# Edits to an antibody Fv against pyridoxamine 5'-phosphate oxidase

The target was pyridoxamine 5'-phosphate oxidase from Mucilaginibacter.

Target sequence: MSGHPTTESLKFFRDEINEVKTAMLTTYTADKGFSSRPMGTAEVDEQGDIWFFTSEHSEKASDISVENTVSLTYSDPKNHTYLSIMGEAELVNDKAKMQQLWNPFVKAFFPEGLEDPKLTLLKITPTDAEYWDGNSSSMVVLFNVLKAAVTGKKYDAGRHGKIAF

Starting Fv, with VH and VL each numbered sequentially: VH: QVQLKQSGPGLVQPSQSLSITCTVSGFSFSLRRVHWVRQSPGKGLEWLGLIKAYGRTHYSPAFISRLSISEDNSKSQVFFKMNSLQADDTAIYFCARLKYTGKGDFFDYWGQGTSVTVSS VL: DIVMTQSQKFMSTTVGDRVSITCKASQNIGFYLAWYQQKPGQSPKLLIYSAEIRYTGVPDRFTGSGSGTDFTLTISNMQSEDLADYFCQQYLDLYRFTFGGGTKLEIK

Modelled complex:
Amino acid sequence: MSGHPTTESLKFFRDEINEVKTAMLTTYTADKGFSSRPMGTAEVDEQGDIWFFTSEHSEKASDISVENTVSLTYSDPKNHTYLSIMGEAELVNDKAKMQQLWNPFVKAFFPEGLEDPKLTLLKITPTDAEYWDGNSSSMVVLFNVLKAAVTGKKYDAGRHGKIAF
Amino acid sequence: QVQLKQSGPGLVQPSQSLSITCTVSGFSFSLRRVHWVRQSPGKGLEWLGLIKAYGRTHYSPAFISRLSISEDNSKSQVFFKMNSLQADDTAIYFCARLKYTGKGDFFDYWGQGTSVTVSS
Amino acid sequence: DIVMTQSQKFMSTTVGDRVSITCKASQNIGFYLAWYQQKPGQSPKLLIYSAEIRYTGVPDRFTGSGSGTDFTLTISNMQSEDLADYFCQQYLDLYRFTFGGGTKLEIK
């Protein structure tokens, strides 16, 4: 029973995120319910953590302080592929990391650049990741830190798929 | 220390196949992808293709009917094969590492190149 | 495919000069552009990515600028070791990477 990604599944996870780049980030609060917005991926690091630039005053930052479990969806309709990620969100105020991840596209949203006092990083530590390939109707569970230990249940919709209910 | 080392024959007869092995070291093969690019006098640099996780591939449309890229993760090797070579396939063939970052997707390390001549 | 055009195939220059190499994309590629240097008998070497960010170890005399369709690599205070071919590359289209035809710098 393993909730850790294999070498091949982490490779696949990073490949798919790097190909699509833009995610829908979904946050939840009891007050608002689910809220979603598009997010441009700054990096998928070697541990599989996903990094975004954001404002510390944004709605998503407020939502995360209440409930840090979030959903990320990467969709590629052209290739009929979809990646669903559950993870734990954390705001990271680290200037060195911001410099490492900086690119000119971020400047359109933060004109003061790295010196903008509202600029921060959002780090998502994935706990579950599932992949759909609509061309073959397969779903691949890339890793499930929590669900694999609890459910043991498996649903194979294609070549290598597992779906936890 | 990142290295991409290439091996393979440099002289190929027309209509035959080209095979090149790219052996990598100094980085985790599972975390970075190796792409193939060639350089010819007539067309300059041309991207050819890559192999991804679970044997999935992307090939340039111009070469898709002739390319076969495979890998052995345990040996950190990528295998490039191109069939039905003709004179205009004479080029230097490179393997190169793509670095995925939020800053850009670029080739940060290149193999030494394999100079291939297709004899007439 | 996105066509990358470097209209200057050859440029003559002198040590100490300022040289500007241009690259034009057939469509808007934002900032998704890299510049490479290639010396005779060697593999390409990354200079600039994201149109303007110098790669590690690249001297300050190399600067990249532009966005959208028009891009420039500028070499200030040209040195003899900068005599090389220079190529642009777009990476907006991840599995359809295309390169400019190159610009060769020569000493007068």
């Amino acid at each position: 029973m393993s909730g850790h990604p294999t070498t091949e599944s982490l490779k696949f996870f990073r490949d798919e995120i790097n190909e699509v780049k833009t995610a829908m980030l979904t946050t939840y609060t009891a007050d608002k319910g689910f809220s979603s917005r598009p997010m441009g991926t700054a990096e998928v690091d070697e541990q599989g953590d996903i990094w975004f630039f954001t404002s510390e005053h944004s709605e998503k930052a407020s939502d995360i302080s209440v409930e840090n479990t979030v959903s990320l969806t990467y969709s590629d309709p052209k290739n009929h592929t979809y990646l669903s990620i559950m993870g734990e969100a954390e705001l990271v105020n680290d200037k060195a990391k911001m410099q490492q991840l900086w690119n000119p596209f971020v400047k359109a949203f933060f004109p003061e650049g790295l010196e903008d006092p509202k600029l921060t990083l959002l780090k998502i530590t994935p706990t579950d990741a599932e992949y759909w390939d609509g061309n073959s109707s397969s779903m691949v569970v890339l890793f499930n830190v929590l669900k694999a230990a609890v459910t043991g249940k498996k649903y194979d919709a294609g070549r290598h798929g597992k779906i936890a209910f | 220390q990142v290295q991409l080392k290439q091996s393979g024959p440099g002289l190929v007869q027309p209509s035959q196949s080209l095979s090149i092995t790219c052996t990598v070291s100094g980085f985790s093969f599972s975390l970075r992808r190796v792409h193939w690019v060639r350089q010819s006098p007539g067309k300059g640099l041309e991207w050819l293709g890559l192999i991804k996780a679970y044997g999935r591939t992307h090939y340039s449309p111009a070469f898709i009917s002739r390319l076969s890229i495979s890998e052995d993760n345990s040996k950190s090797q990528v295998f490039f094969k191109m069939n039905s070579l003709q004179a205009d396939d004479t080029a230097i063939y490179f393997c190169a590492r793509l670095k995925y970052t939020g800053k850009g997707d670029f080739f940060d390390y290149w193999g030494q190149g394999t100079s291939v001549t297709v004899s007439s | 495919d996105i066509v990358m055009t470097q209209s200057q195939k050859f440029m003559s220059t002198t040590v100490g000069d300022r040289v500007s190499i241009t690259c034009k994309a057939s469509q808007n590629i934002g900032f998704y552009l890299a510049w490479y240097q290639q010396k005779p008998g060697q593999s390409p070497k990354l200079l600039i990515y994201s149109a303007e960010i110098r790669y590690t170890g690249v001297p300050d005399r190399f600067t990249g600028s532009g966005s959208g369709t028009d891009f420039t690599l500028t070499i200030s205070n040209m040195q003899s070791e900068d005599l090389a071919d220079y190529f642009c590359q777009q990476y907006l289209d991840l599995y359809r990477f295309t390169f400019g035809g190159g610009t060769k710098l020569e000493i007068k």

Every structure described here, and every gain, loss or lack of change, was computed rather than measured.

## VH L31N

The edit L31N, in CDR-H1, had a strongly negative predicted effect relative to the starting Fv, which served as the template. VH Leu31 had rested against target Glu46 and hydrogen-bonded through its backbone to target Arg14. The mutant could not be placed reliably on the target. Since asparagine retains the backbone groups, the loss of the nonpolar side chain was a plausible cause.

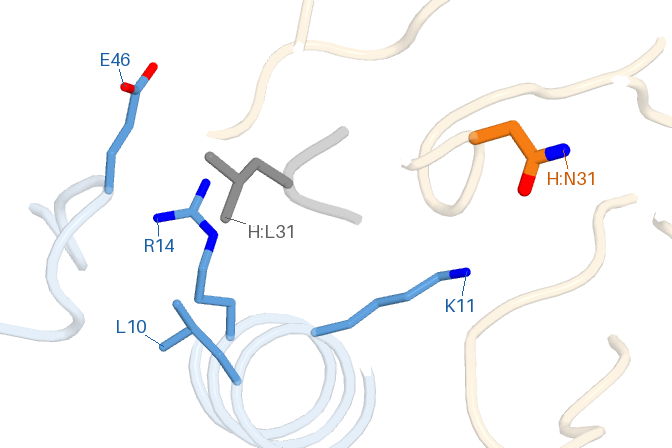
VH L31N laid onto the template's pose, with the old side chain gray, the new one orange, and target Leu10, Lys11, Arg14 and Glu46 blue. Only one of the repeated predictions is pictured each time, with dashes for its possible hydrogen bonds; the text goes by what most predictions agree on, which may be fewer bonds.

## VL Y95G

For Y95G, in CDR-L3, the predicted effect was strongly negative. VL Tyr95 had both lain against target Glu19 and hydrogen-bonded to it, whereas the mutant gave no dependable model of the complex. Glycine has no side chain to offer the carboxylate, and it may also have loosened the loop.

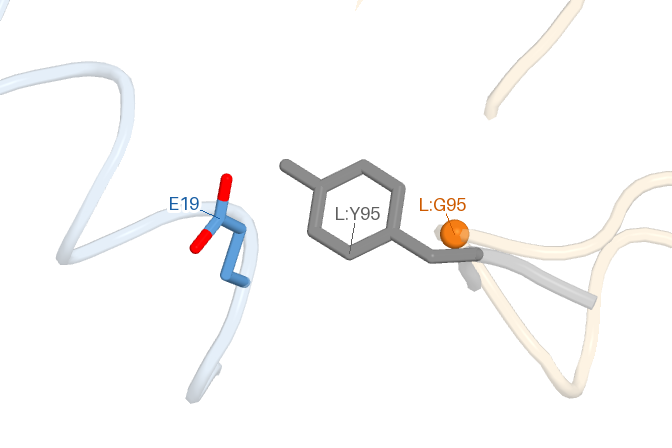
VL Y95G beside target Glu19.

## VL Y95H

Y95H, at the same position, was predicted to be about neutral, and the template kept its tyrosine. VL His95 preserved the hydrogen bond to target Glu19 but not the packing. Taken with the glycine mutant, this suggested that a side chain able to bond to the carboxylate mattered more than the exact ring.

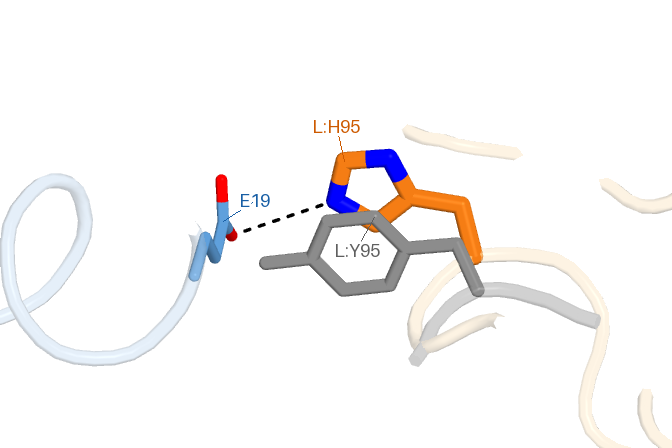
VL Y95H beside target Glu19.

## VH S30E

The CDR-H1 edit S30E produced a large negative predicted effect. VH Ser30 had only grazed target Lys11, and the mutant's binding geometry was uncertain. A glutamate might have been expected to suit a neighboring lysine, so that slight contact did not explain the result.

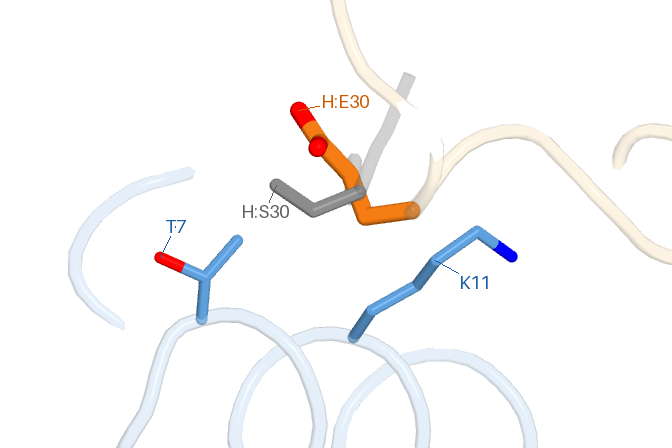
VH S30E with target Thr7 and Lys11.

## VH Y100R

With Y100R, in CDR-H3, the prediction was strongly negative. VH Tyr100 had packed against target Asn18, and no trustworthy arrangement emerged for the arginine mutant. The edit removed a broad aromatic face and may have brought a positive charge unfavorably near target Arg14.

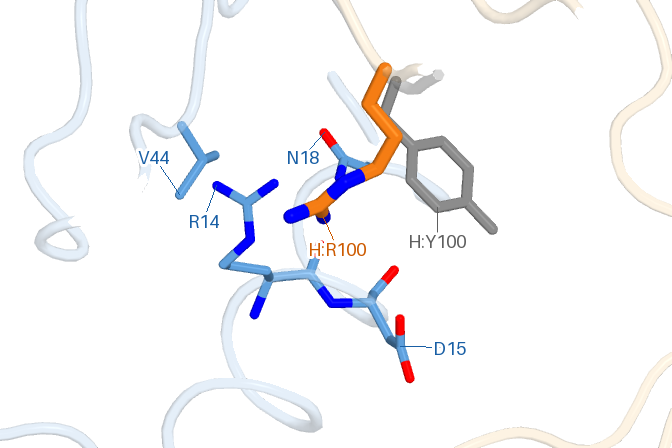
VH Y100R laid onto the template's pose, with target Arg14, Asp15, Asn18 and Val44.

## VH L31F

The predicted effect of L31F was negative by a wide margin. VH Leu31 had contacted target Arg14 and Glu46, but the phenylalanine mutant had no well-defined placement. Because both a polar replacement and a larger nonpolar one fared badly, the site probably depended on leucine's size and shape as well as its hydrophobicity.

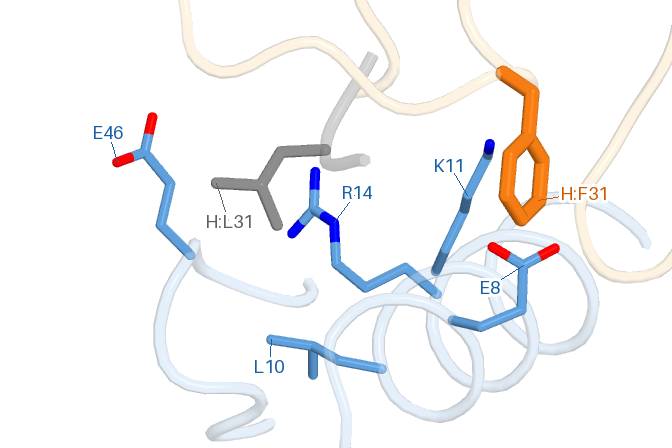
VH L31F laid onto the template's pose, with target Glu8, Leu10, Lys11, Arg14 and Glu46.

## VH S30F

S30F had a strongly negative predicted effect and left the position of the Fv unresolved. Again, the faint contact between VH Ser30 and target Lys11 offered no explanation. Glutamate and phenylalanine differ in chemistry but are both larger than serine, which pointed tentatively to limited room or to a role for serine in shaping the loop.

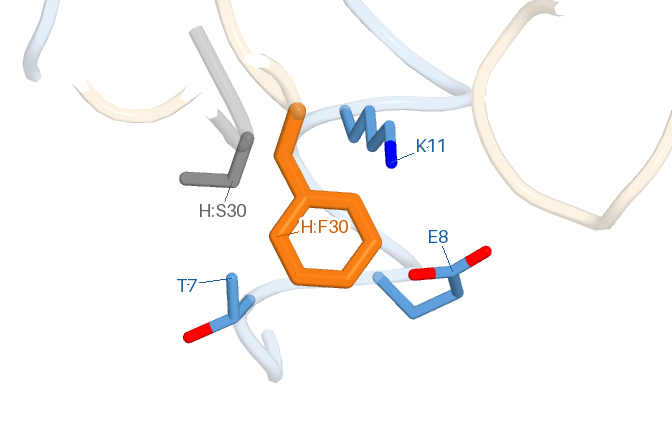
VH S30F laid onto the template's pose, with target Thr7, Glu8 and Lys11.

## VH A53H

In CDR-H2, A53H gave a large negative predicted effect. VH Ala53 had sat against Lys11 and Phe12 on a target helix, with its backbone hydrogen-bonded to target Asp15. The mutant yielded no credible complex. An imidazole ring probably could not fit where a methyl group had let the loop approach the helix so closely.

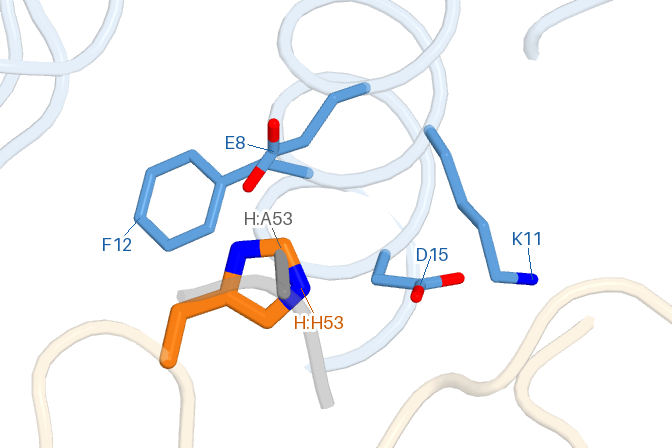
VH A53H with target Glu8, Lys11, Phe12 and Asp15.

## VH K103F

The CDR-H3 edit K103F had a positive predicted effect, and this mutant became the template. VH Lys103 had hydrogen-bonded to the backbone of target Gln100 and lain along target Leu101, Trp102 and Asn103. Phenylalanine gave up that bond and packed against target Asn103, Phe105 and Val106. This largely nonpolar patch seemed better suited to an aromatic ring than to a charged side chain, which is costly to remove from water.

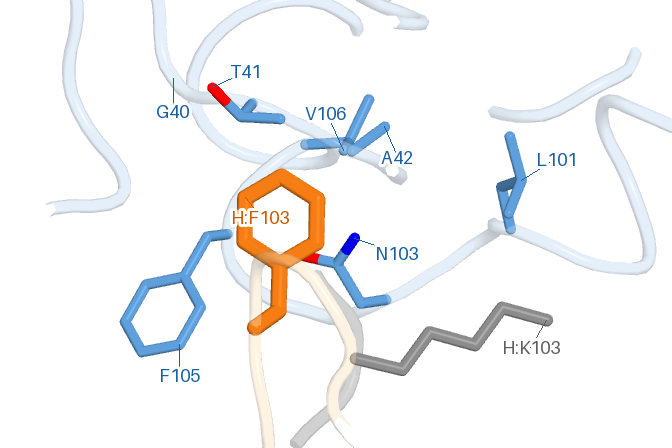
VH K103F, with the earlier binder laid onto the mutant's pose, among target Gly40, Thr41, Ala42, Leu101, Asn103, Phe105 and Val106.

## VH R32Y

For R32Y, in CDR-H1, the predicted effect was positive, and the edit joined K103F in the template. VH Arg32 had formed a salt bridge with target Glu46 but had also stood near the like charge of target Arg14. Tyrosine made no persistent target contact, so relief of repulsion may have outweighed the lost bridge.

Other contacts shifted too. VH Arg33 gained a hydrogen bond to the backbone of target Lys11, while VH Asn73 lost one to target Glu8. Packing was lost between VH Lys52 and target Glu19, and between VH Tyr54 and target His160.

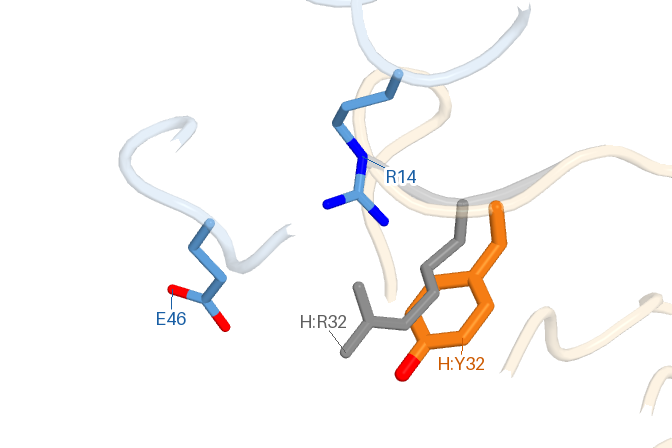
VH R32Y with target Arg14 and Glu46.

## VL F31Y

F31Y, in CDR-L1, left the prediction essentially unchanged and was not retained. VL Phe31 had packed against target Pro104 and Phe105, whereas tyrosine merely brushed the latter. Elsewhere, VH Lys52 regained its contact with target Glu19. Either the changes offset each other or the VL packing contributed little.

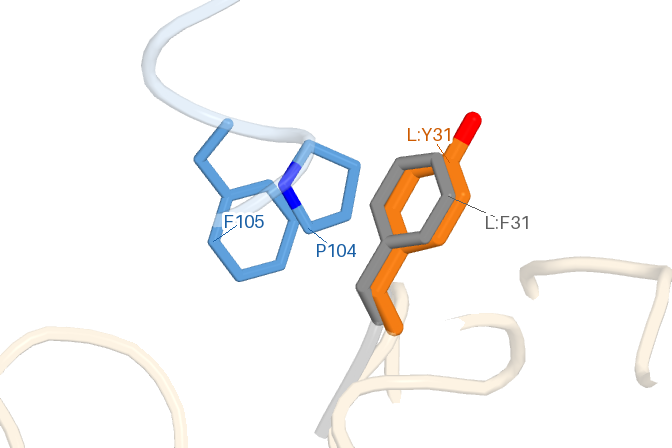
VL F31Y with target Pro104 and Phe105.

## VH F29L

The CDR-H1 mutant F29L showed a positive predicted effect and replaced the template. Both the old and the new side chain scarcely reached target Lys11, so direct contact did not account for the gain. However, VH Tyr32 acquired a hydrogen bond to target Glu46, and VH Lys52 packed against target Glu19. The smaller residue may have let the loop settle in a way that positioned its neighbors better.

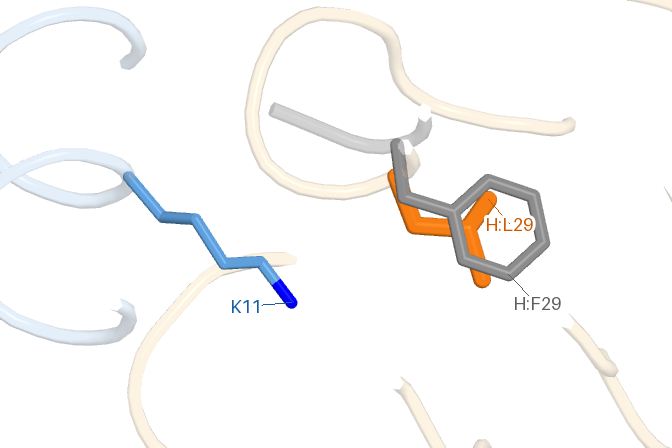
VH F29L near target Lys11.

## VH Y54L

The predicted effect of Y54L, in CDR-H2, was roughly neutral, and tyrosine stayed in the template. VH Tyr54 had packed against target Glu8, Ser9, Phe12, Tyr131 and Arg159, with hydrogen bonds to Glu8, Tyr131 and the Ser9 backbone. Leucine lost the Ser9 contacts and the bond to Tyr131, but kept the remaining packing. Its backbone still bonded to target Glu8 and now also to target Arg159. Filling the space apparently mattered more than the tyrosine hydroxyl, although the new bond may have compensated.

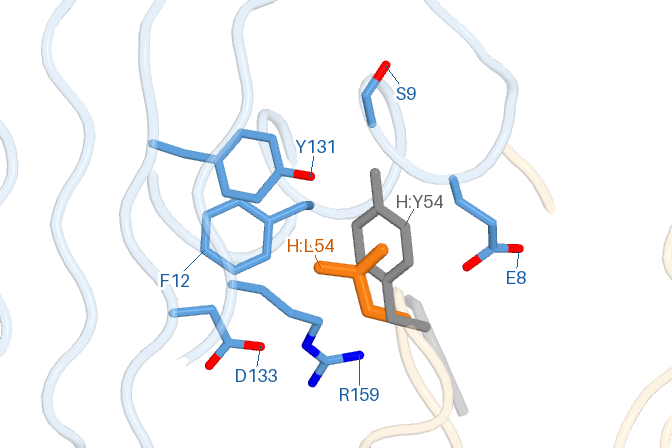
VH Y54L with target Glu8, Ser9, Phe12, Tyr131, Asp133 and Arg159.

## VH T101L

T101L, in CDR-H3, had a positive predicted effect and was carried forward. VH Thr101 had made a backbone hydrogen bond to target Lys21. Leucine instead packed against target Glu43 and target Leu101, probably because its longer nonpolar side chain could reach their hydrocarbon portions.

Its neighbors may have contributed as well. VH Tyr100 gained packing against target Lys21 and a hydrogen bond to the backbone of target Thr41, and the VH Gly102 backbone bonded to target Asn103. VL Ser50 lost its packing against target Pro104.

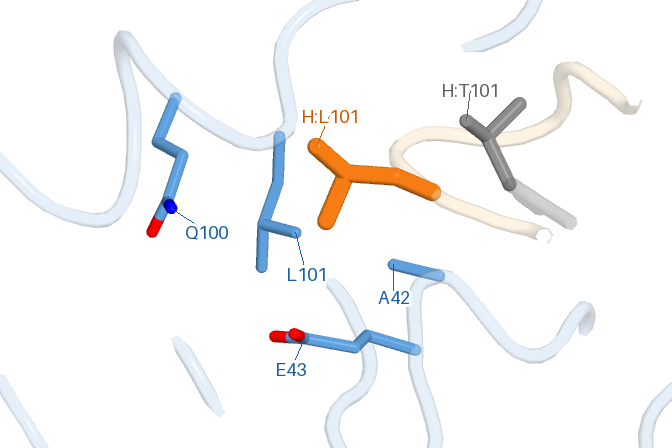
VH T101L with target Ala42, Glu43, Gln100 and Leu101.

## VH F29L, R32Y, T101L and K103F together

The best design of the series carried these four VH edits and an unchanged VL. Relative to the starting Fv, their combined predicted effect was strongly positive, and the interface was modelled with confidence.

Final Fv: VH: QVQLKQSGPGLVQPSQSLSITCTVSGFSLSLYRVHWVRQSPGKGLEWLGLIKAYGRTHYSPAFISRLSISEDNSKSQVFFKMNSLQADDTAIYFCARLKYLGFGDFFDYWGQGTSVTVSS VL: DIVMTQSQKFMSTTVGDRVSITCKASQNIGFYLAWYQQKPGQSPKLLIYSAEIRYTGVPDRFTGSGSGTDFTLTISNMQSEDLADYFCQQYLDLYRFTFGGGTKLEIK

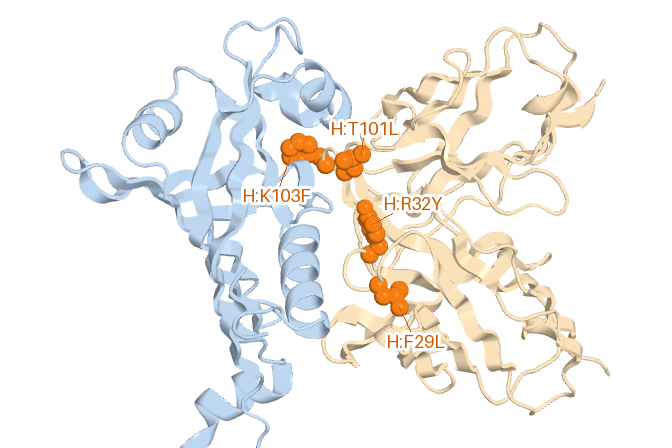
The whole final complex, with the target pale blue, the binder pale orange and the side chains that differ from the start as orange spheres.

## What the predictions favored

The predictions favored a CDR-H3 with nonpolar side chains at VH 101 and 103. In the final model, VH Leu101 met target Glu43 and Leu101, while VH Phe103 lay among target Gly40 to Ala42, Phe53, Asn103, Phe105 and Val106. Polar contacts surrounded them: VH Gly102 paired backbone to backbone with target Ala42, VH Tyr100 bonded to the backbone of target Thr41, and VH Asp105 formed a salt bridge with target Lys21.

Along the target helix bearing Lys11 and Arg14, the preferred binder had small residues at VH 30 and 53, leucines at VH 29 and 31, and tyrosine rather than arginine at VH 32. Target Glu19 appeared to call for a hydrogen-bonding side chain at VL 95, either tyrosine or histidine. There was also latitude at VH 54, where leucine matched tyrosine, and at VL 31, where tyrosine matched phenylalanine.

The predictions argued most strongly against enlarging VH Ser30 or Ala53, exchanging VH Leu31 for asparagine or phenylalanine, putting arginine in place of VH Tyr100, and removing the side chain at VL 95.